Target, the conjugal transfer protein TraF from Aliivibrio (possibly a single domain of it): PEGPQGPEGPQGPEGPSGPDESAILDDMNDSLNDMASEISQGGLTPSEIDDMQAELDDMQTELDALPDSPEKAGVQEDIDELNNFLEDLES

Starting design, an antibody Fv: VH: EVQLVQSGAEVKKPGESLKISCKGSGYTFKYDISGWVRQMPGKGLEWMGDIGSLLGRITYSEKFKVQVTISADKSISTAYLQWSSLKASDTAMYYCARSTLDEDIYTYNFFDYWGQGTLVTVSS VL: DIVMTQTPLSLSVTPGQPASISCRSSQSVLNSKGINYLHWYLQKPGQSPQLLIYKASNRFSGVPDRFSGSGSGTDFTLKISRVEAEDVGVYYCSQNVQGTTTFGQGTKVEIK

In silico complex, binder last:
Amino acid sequence: PEGPQGPEGPQGPEGPSGPDESAILDDMNDSLNDMASEISQGGLTPSEIDDMQAELDDMQTELDALPDSPEKAGVQEDIDELNNFLEDLES
Amino acid sequence: EVQLVQSGAEVKKPGESLKISCKGSGYTFKYDISGWVRQMPGKGLEWMGDIGSLLGRITYSEKFKVQVTISADKSISTAYLQWSSLKASDTAMYYCARSTLDEDIYTYNFFDYWGQGTLVTVSS
Amino acid sequence: DIVMTQTPLSLSVTPGQPASISCRSSQSVLNSKGINYLHWYLQKPGQSPQLLIYKASNRFSGVPDRFSGSGSGTDFTLKISRVEAEDVGVYYCSQNVQGTTTFGQGTKVEIK
Repeated sequence: PEGPQGPEGPQGPEGPSGPDESAILDDMNDSLNDMASEISQGGLTPSEIDDMQAELDDMQTELDALPDSPEKAGVQEDIDELNNFLEDLES
Repeated sequence: EVQLVQSGAEVKKPGESLKISCKGSGYTFKYDISGWVRQMPGKGLEWMGDIGSLLGRITYSEKFKVQVTISADKSISTAYLQWSSLKASDTAMYYCARSTLDEDIYTYNFFDYWGQGTLVTVSS
Repeated sequence: DIVMTQTPLSLSVTPGQPASISCRSSQSVLNSKGINYLHWYLQKPGQSPQLLIYKASNRFSGVPDRFSGSGSGTDFTLKISRVEAEDVGVYYCSQNVQGTTTFGQGTKVEIK
């Protein structure tokens, strides 16, 4: 199968449709795992909660730009779960 | 009221597999952390690892990380400890314990509730 | 791993007298936010462990005020101001400052 909607011809692996959607999703999973680990160690300050929410917002923007896949759906579920948790802490 | 109820005692032979369980009730199993603690006969407490309900993240003791698998099913508020091949040296009492969210400082950092223990006996 | 060392390992106490148990960690259990992730448990004979003191000095719900915890960093103490028969068992300290948990070896407390 063809790559994503990227330009035909020599845009190469550096282009927006390159082969690395799996690598981007892996990086997001690593970040989500790191965030969950930090949460489980405890002692979150309001500033740290705000930072985590901002990181999740940035990740959501990047995720929205990726093609649909089971891996993307999994990252979306994890983002949603962490956002729900952080909202519950602020209540 | 909060309860952690573990599966019943097991008598097994070396080489057999085993999965024991710890079911929570009286609270939402949404953000807690479920830990497993071994106590060999006449010995002290040894932490084996835990699993957080948030994202299902597992932390293992280095001693136990290749010997057991920790897992959970949030939909039934249950954590599991599993061996693929038991050894006689696995004979011990196994406790589950819960760390709850401390609403004052938003932390998971102590085992405030414990199950009744599951005695596992492995002998030929 | 952070090694937790308890002293004494065994303690025999006349009813009504005080008892003191020391817990020393190989590394500080005080986190960057000033919280000591040091906890004390009691395991009575034939029972599951139960939480007594969390974060060095806070008594858990239902724990009598004769139990108190103190210390910071690497040196911690559990005190029982007047030991009663129901206090017999093995006392453990534990830490979880960096996400992994370790227990001390336990201190067996008996009535003389």

The site spans two helical stretches of the target, roughly Leu32 to Gln41 and Asp78 to Glu90, along with the Gly42–Leu44 loop and nearby Glu48. Hydrophobic Ile39, Leu82, Phe85 and Leu89 lie among acidic residues. The heavy chain (HC) makes most of the starting contacts, while the light chain (LC) reaches the loop.

Binder residues carry an HC or LC prefix and target residues carry none; numbering is sequential along each chain. Every verdict on binding comes from a computed assessment of a predicted structure, so neither structures nor outcomes are measured.

## Variant 1: HC L55Y/LC K33Q

HC Leu55, in CDR-H2, rests against Asp78, Glu81 and Leu82. LC Lys33, in CDR-L1, hydrogen-bonds to the Gly43 backbone and forms a salt bridge with Glu48. For tyrosine and glutamine in their places, the predicted call is much worse.

No reliable pose emerges. Crowding by tyrosine and loss of the salt bridge are both plausible causes, and the starting design remains the baseline.

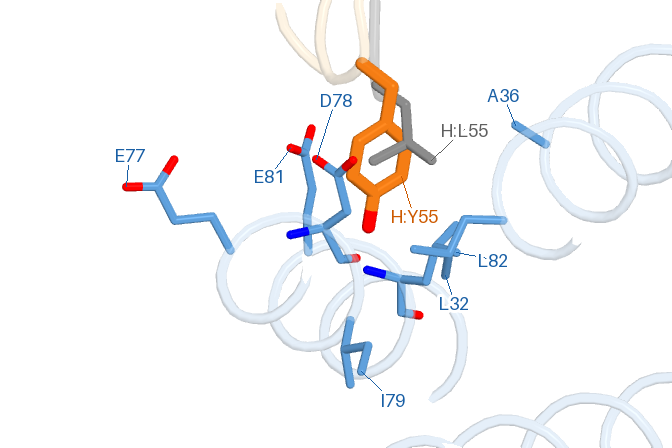
HC L55Y, overlaid on the earlier pose near Asp78, Glu81 and Leu82, with the old side chain gray, the new one orange and target residues blue. Here and below, any dashes link polar atoms that lie close in one sampled model; the description keeps to bonds found in a majority of the models.

## Variant 2: HC Y106K/HC F111Y/LC Y37Q

In CDR-H3, HC Tyr106 lies against Leu89 and bonds to its backbone, while HC Phe111 has no persistent contact. LC Tyr37, in CDR-L1, grazes Gln41 through Gly43. As far as predicted binding goes, the combination is beneficial, and it becomes the baseline.

HC Lys106 keeps the Leu89 contacts and adds a backbone hydrogen bond to Gly43, while LC Gln37 bonds to Gln41. HC Thr107 and LC Lys33 gain bonds to the loop backbone. Better polar pairing probably helps, though no single substitution can take the credit.

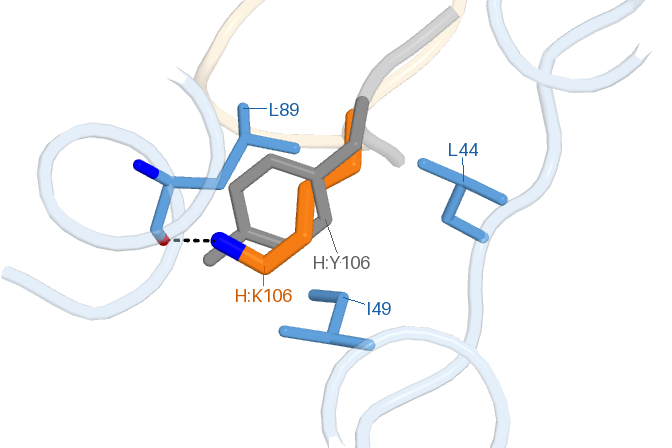
HC Y106K beside Leu44, Ile49 and Leu89.

## Variant 3: HC G52F/LC G99D

Neither HC Gly52, in CDR-H2, nor LC Gly99, in CDR-L3, steadily touches the target. Placed in the baseline, the substitutions favorably shift predicted binding, and both are kept.

HC Phe52 covers Ala36, Ile39 and Ser40, and LC Asp99 hydrogen-bonds to Ser37. The small alanine and serine on this helix face plausibly leave room for a ring, while the Ser37 hydroxyl suits a carboxylate. Either or both may contribute.

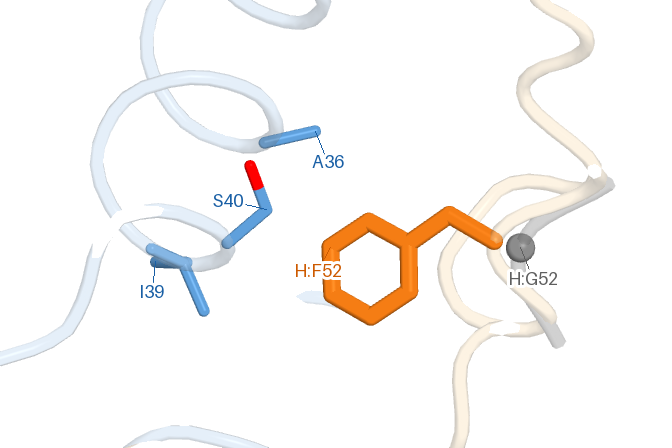
HC G52F with Ala36, Ile39 and Ser40.

## Variant 4: HC L55D

HC Leu55 now contacts Leu32 as well as Asp78, Glu81 and Leu82. For aspartate here, the computed call is much worse, and leucine stays.

The complex cannot be modelled with confidence. A likely reason is that aspartate removes hydrophobic surface while bringing negative charge close to two target carboxylates.

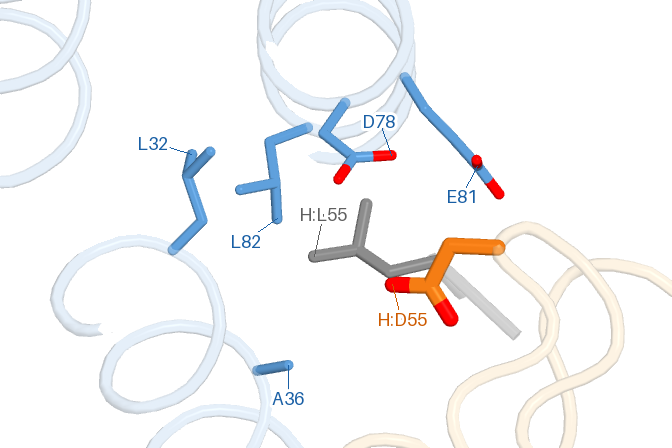
HC L55D, overlaid on the earlier pose among Leu32, Asp78, Glu81 and Leu82.

## Variant 5: HC K106L/LC Q37Y/LC D99G

HC Lys106 holds Leu89, LC Gln37 now only brushes Gln41, and LC Asp99 bonds to Ser37. For predicted binding, introducing leucine and reverting both LC positions is strongly detrimental. The baseline stands.

HC Leu106 engages Leu44 instead of Leu89, and the Ser37 bond disappears. Losing these polar anchors may explain the decline, but their shares cannot be separated.

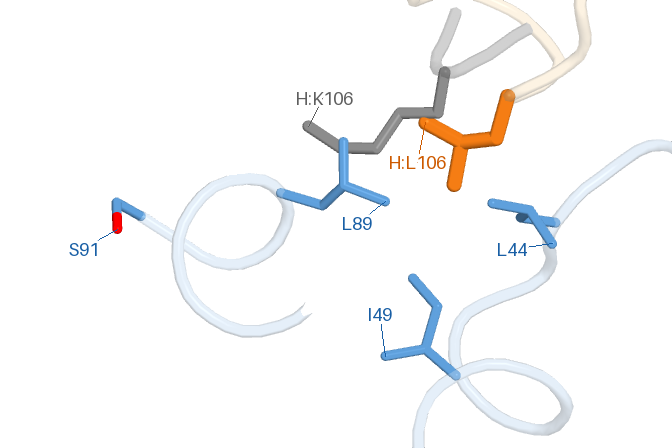
HC K106L near Leu44, Ile49 and Leu89.

## Variant 6: HC L55V/HC T107S

HC Leu55 sits among Leu32, Asp78, Glu81 and Leu82, while HC Thr107, in CDR-H3, touches Gly42 and bonds to the Gly43 backbone. Shortening both side chains leaves predicted binding about where it was, and the pair is not adopted.

HC Val55 contacts Ala36, Asp78 and Leu82, and HC Ser107 just grazes Gly42. Valine seems to preserve useful hydrophobic packing, although a neutral pair can conceal opposing effects.

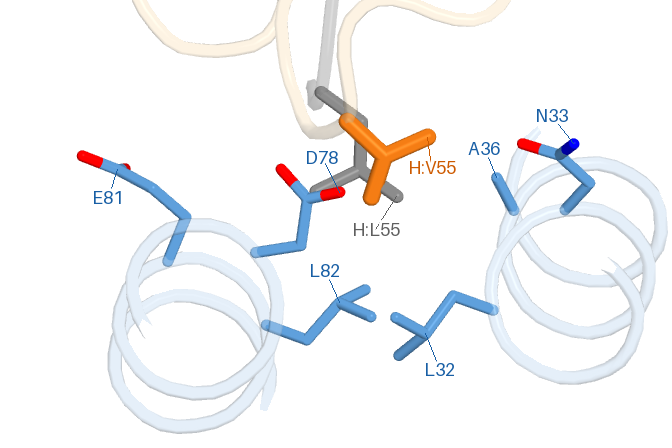
HC L55V with Leu32, Ala36, Asp78 and Leu82.

## Variant 7: HC T107S

HC Thr107, which meets Gly42 and Gly43, now changes alone. The predicted call is better, and serine joins the baseline.

HC Ser107 keeps the Gly43 bond, and HC Lys106 gains a backbone bond with Leu44. Removing a methyl group may let the two loops fit more closely. The result also suggests that valine offset this benefit in the previous variant.

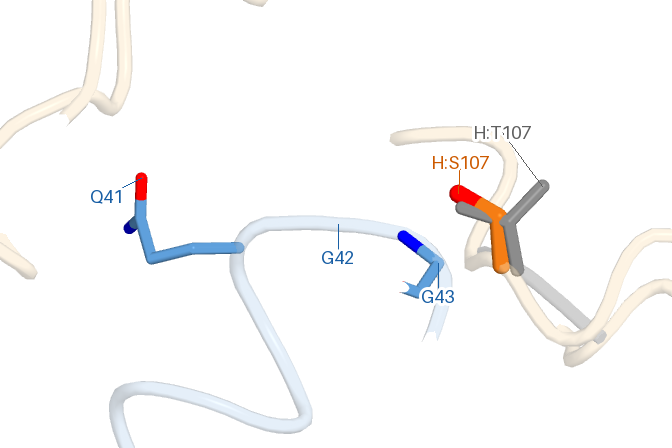
HC T107S beside Gln41, Gly42 and Gly43.

## Variant 8: HC F52T/HC K106A

HC Phe52 covers Ala36, Ile39 and Ser40, and HC Lys106 links Leu44 and Leu89. As far as modelled binding goes, shrinking both is detrimental, so neither substitution is kept.

Neither new residue maintains a contact, and HC Ser107 loses its Gly43 bond. The shorter side chains probably fail to reach their partners, though the cost of each is unknown.

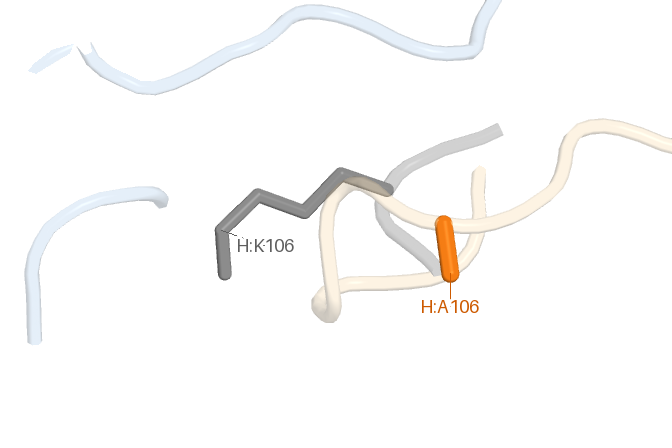
HC K106A, with the earlier binder overlaid on the new pose and no target residue near enough to draw.

## Variant 9: HC S53T

HC Ser53, in CDR-H2, makes only glancing contact with Glu81. Threonine, when placed in the baseline, favorably shifts predicted binding and is carried forward.

HC Thr53 touches Glu81 just as lightly, while HC Tyr108 gains contact with Phe85. The branched side chain may steady CDR-H2, but its own contacts do not explain the gain.

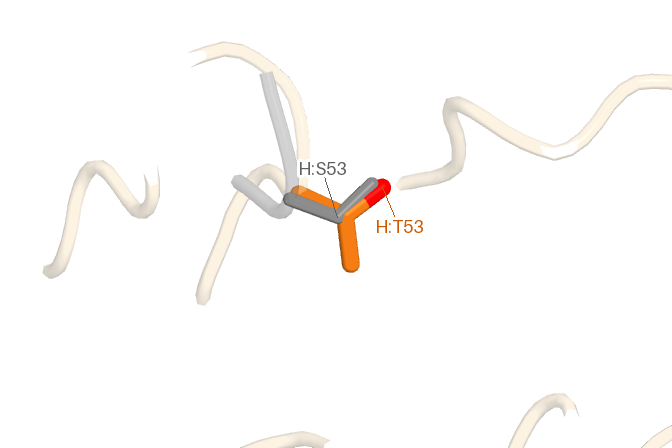
HC S53T, with no target residue close enough to show.

## Variant 10: HC F29Q

HC Phe29, in CDR-H1, lies against Phe85 and Asp88. For glutamine, the computed call is no real difference, and the baseline is unchanged.

HC Gln29 has no lasting contact, HC Leu101 leaves Leu89, and HC Tyr108 leaves Phe85. A new hydrogen bond from HC Tyr31 to Glu81 and a salt bridge from LC Lys33 to Glu38 may compensate. A visible contact need not be essential.

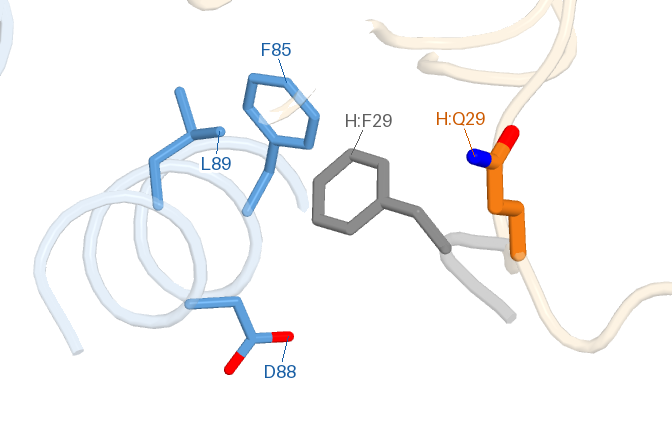
HC F29Q near Phe85, Asp88 and Leu89.

## Variant 11: HC Y108L

HC Tyr108, in CDR-H3, spans the two helices by touching Ile39 and Phe85. In terms of predicted binding, leucine is detrimental, and tyrosine stays.

HC Leu108 only skims Ser40, and HC Lys106 loses its Leu44 bond. Hydrophobicity alone appears insufficient without the ring's reach and shape.

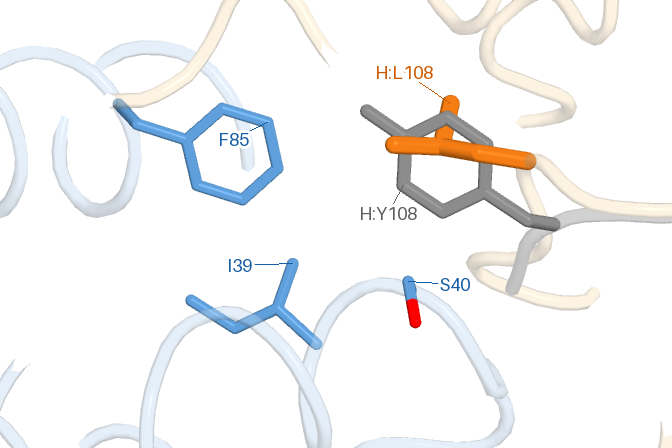
HC Y108L with Ile39, Ser40 and Phe85.

## Variant 12: HC F29R/HC Y108T

HC Phe29 and HC Tyr108 both contact Phe85, and also touch Asp88 and Ile39, respectively. Placed in the baseline, the pair unfavorably shifts predicted binding and is dropped.

HC Arg29 finds no steady partner, HC Thr108 merely brushes Ser40 and Gln41, and HC Lys106 loses its hydrogen bonds. Given the two preceding variants, removing the tyrosine is the likelier cause, although arginine is not tested alone.

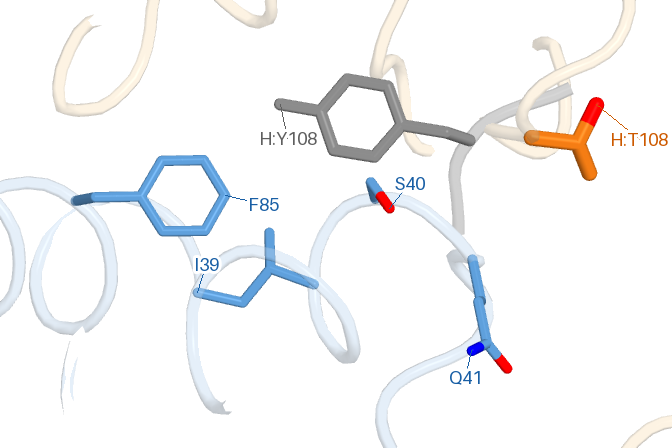
HC Y108T near Ile39, Ser40, Gln41 and Phe85.

## Variant 13: HC T53N

HC Thr53 scarcely reaches Glu81. For asparagine, the predicted call is worse, and threonine is retained.

HC Asn53 makes no stable contact, and the contacts of HC Phe29 and HC Tyr31 change. As with the earlier serine-to-threonine step, an indirect effect on loop shape is plausible but unproven.

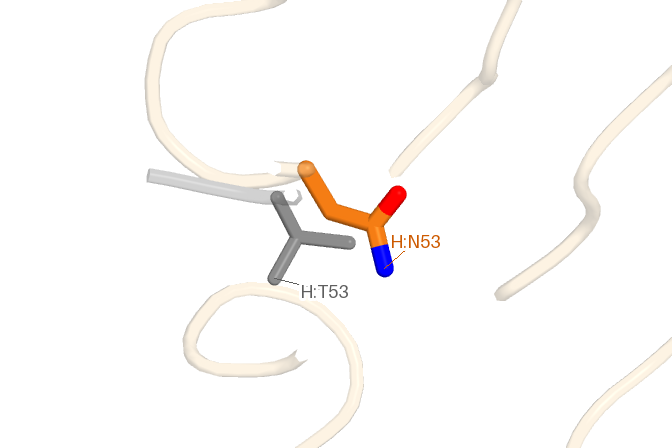
HC T53N, with no target residue within drawing range.

## Variant 14: LC D99K

LC Asp99 hydrogen-bonds to Ser37. As far as computed binding goes, reversing its charge is highly detrimental, so aspartate remains.

LC Lys99 trades that bond for a salt bridge with Asp34, while HC Phe29 and HC Tyr108 both lose Phe85. The longer side chain may shift how the Fv sits. Even on an acidic target, added positive charge need not help.

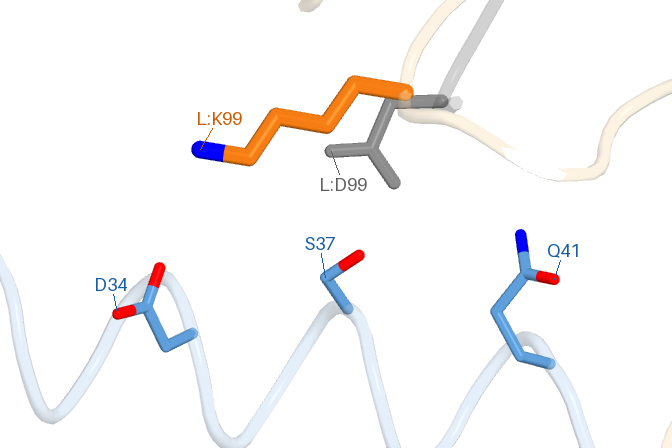
LC D99K with Asp34, Ser37 and Gln41.

## Variant 15: HC L54D/HC K106M/LC K55H

HC Leu54, in CDR-H2, nestles among Ile39, Glu81, Leu82 and Phe85. HC Lys106 bonds to Leu44 and Leu89, and LC Lys55, in CDR-L2, grazes Gln41 and Gly42. Together, the substitutions shift predicted binding very unfavorably, and none is kept.

HC Asp54 retains only a faint touch on Glu81, HC Met106 rests on Leu89 without the hydrogen bonds, and LC His55 has no steady contact. A carboxylate in an acid-rimmed hydrophobic patch is a likely liability, though its effect is not isolated.

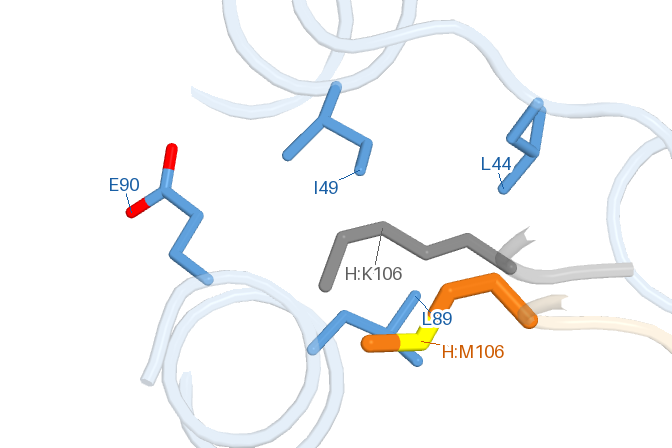
HC K106M beside Leu44, Ile49, Leu89 and Glu90.

## Variant 16: HC L55R

HC Leu55 contacts Leu32 and Leu82 alongside acidic Asp78 and Glu81. For arginine, the predicted call is much worse, and the baseline holds.

HC Arg55 forms a salt bridge with Asp78 and hydrogen bonds to Asn29 and Asn33, but loses Leu82. The new polar contacts apparently cannot replace the hydrophobic fit against Leu82 that leucine and valine share.

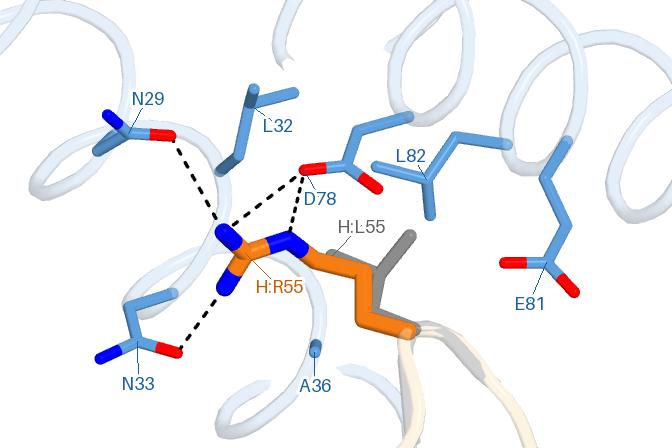
HC L55R among Asn29, Leu32, Asn33, Asp78 and Leu82.

## The resulting design

The best design is variant 9, which carries HC G52F/S53T/Y106K/T107S/F111Y and LC Y37Q/G99D. Its interface is confidently modelled, and its predicted binding is far better than that of the starting design.

Final sequence: VH: EVQLVQSGAEVKKPGESLKISCKGSGYTFKYDISGWVRQMPGKGLEWMGDIFTLLGRITYSEKFKVQVTISADKSISTAYLQWSSLKASDTAMYYCARSTLDEDIKSYNFYDYWGQGTLVTVSS VL: DIVMTQTPLSLSVTPGQPASISCRSSQSVLNSKGINQLHWYLQKPGQSPQLLIYKASNRFSGVPDRFSGSGSGTDFTLKISRVEAEDVGVYYCSQNVQDTTTFGQGTKVEIK

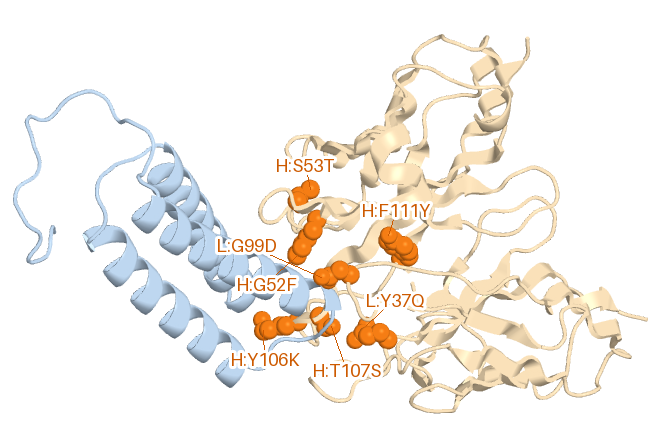
The whole final complex, with the target pale blue, the binder pale orange and side chains that differ from the start as orange spheres.

The predictions favor a hydrophobic center spanning both helices: leucine at HC 54 and HC 55 against Leu82 and its neighbors, an aromatic ring at HC 52 over Ala36, Ile39 and Ser40, and tyrosine at HC 108 reaching Ile39 and Phe85. Threonine is preferred at HC 53, perhaps for loop shape, whereas the ring at HC 29 appears dispensable.

Around that center, they favor well-placed hydrogen bonds: HC Lys106 to the Leu44 and Leu89 backbones, a small HC Ser107 to Gly43, LC Gln37 to Gln41 and LC Asp99 to Ser37. The evidence for HC 52, HC 54, HC 106 and LC 37 comes only from combined substitutions.

They disfavor either charge at HC 55, smaller nonaromatic residues at HC 108, lysine at LC 99 and probably aspartate at HC 54. On this acidic target, the modelled interface fares better by preserving its packing and hydrogen bonds than by trading them for a new salt bridge.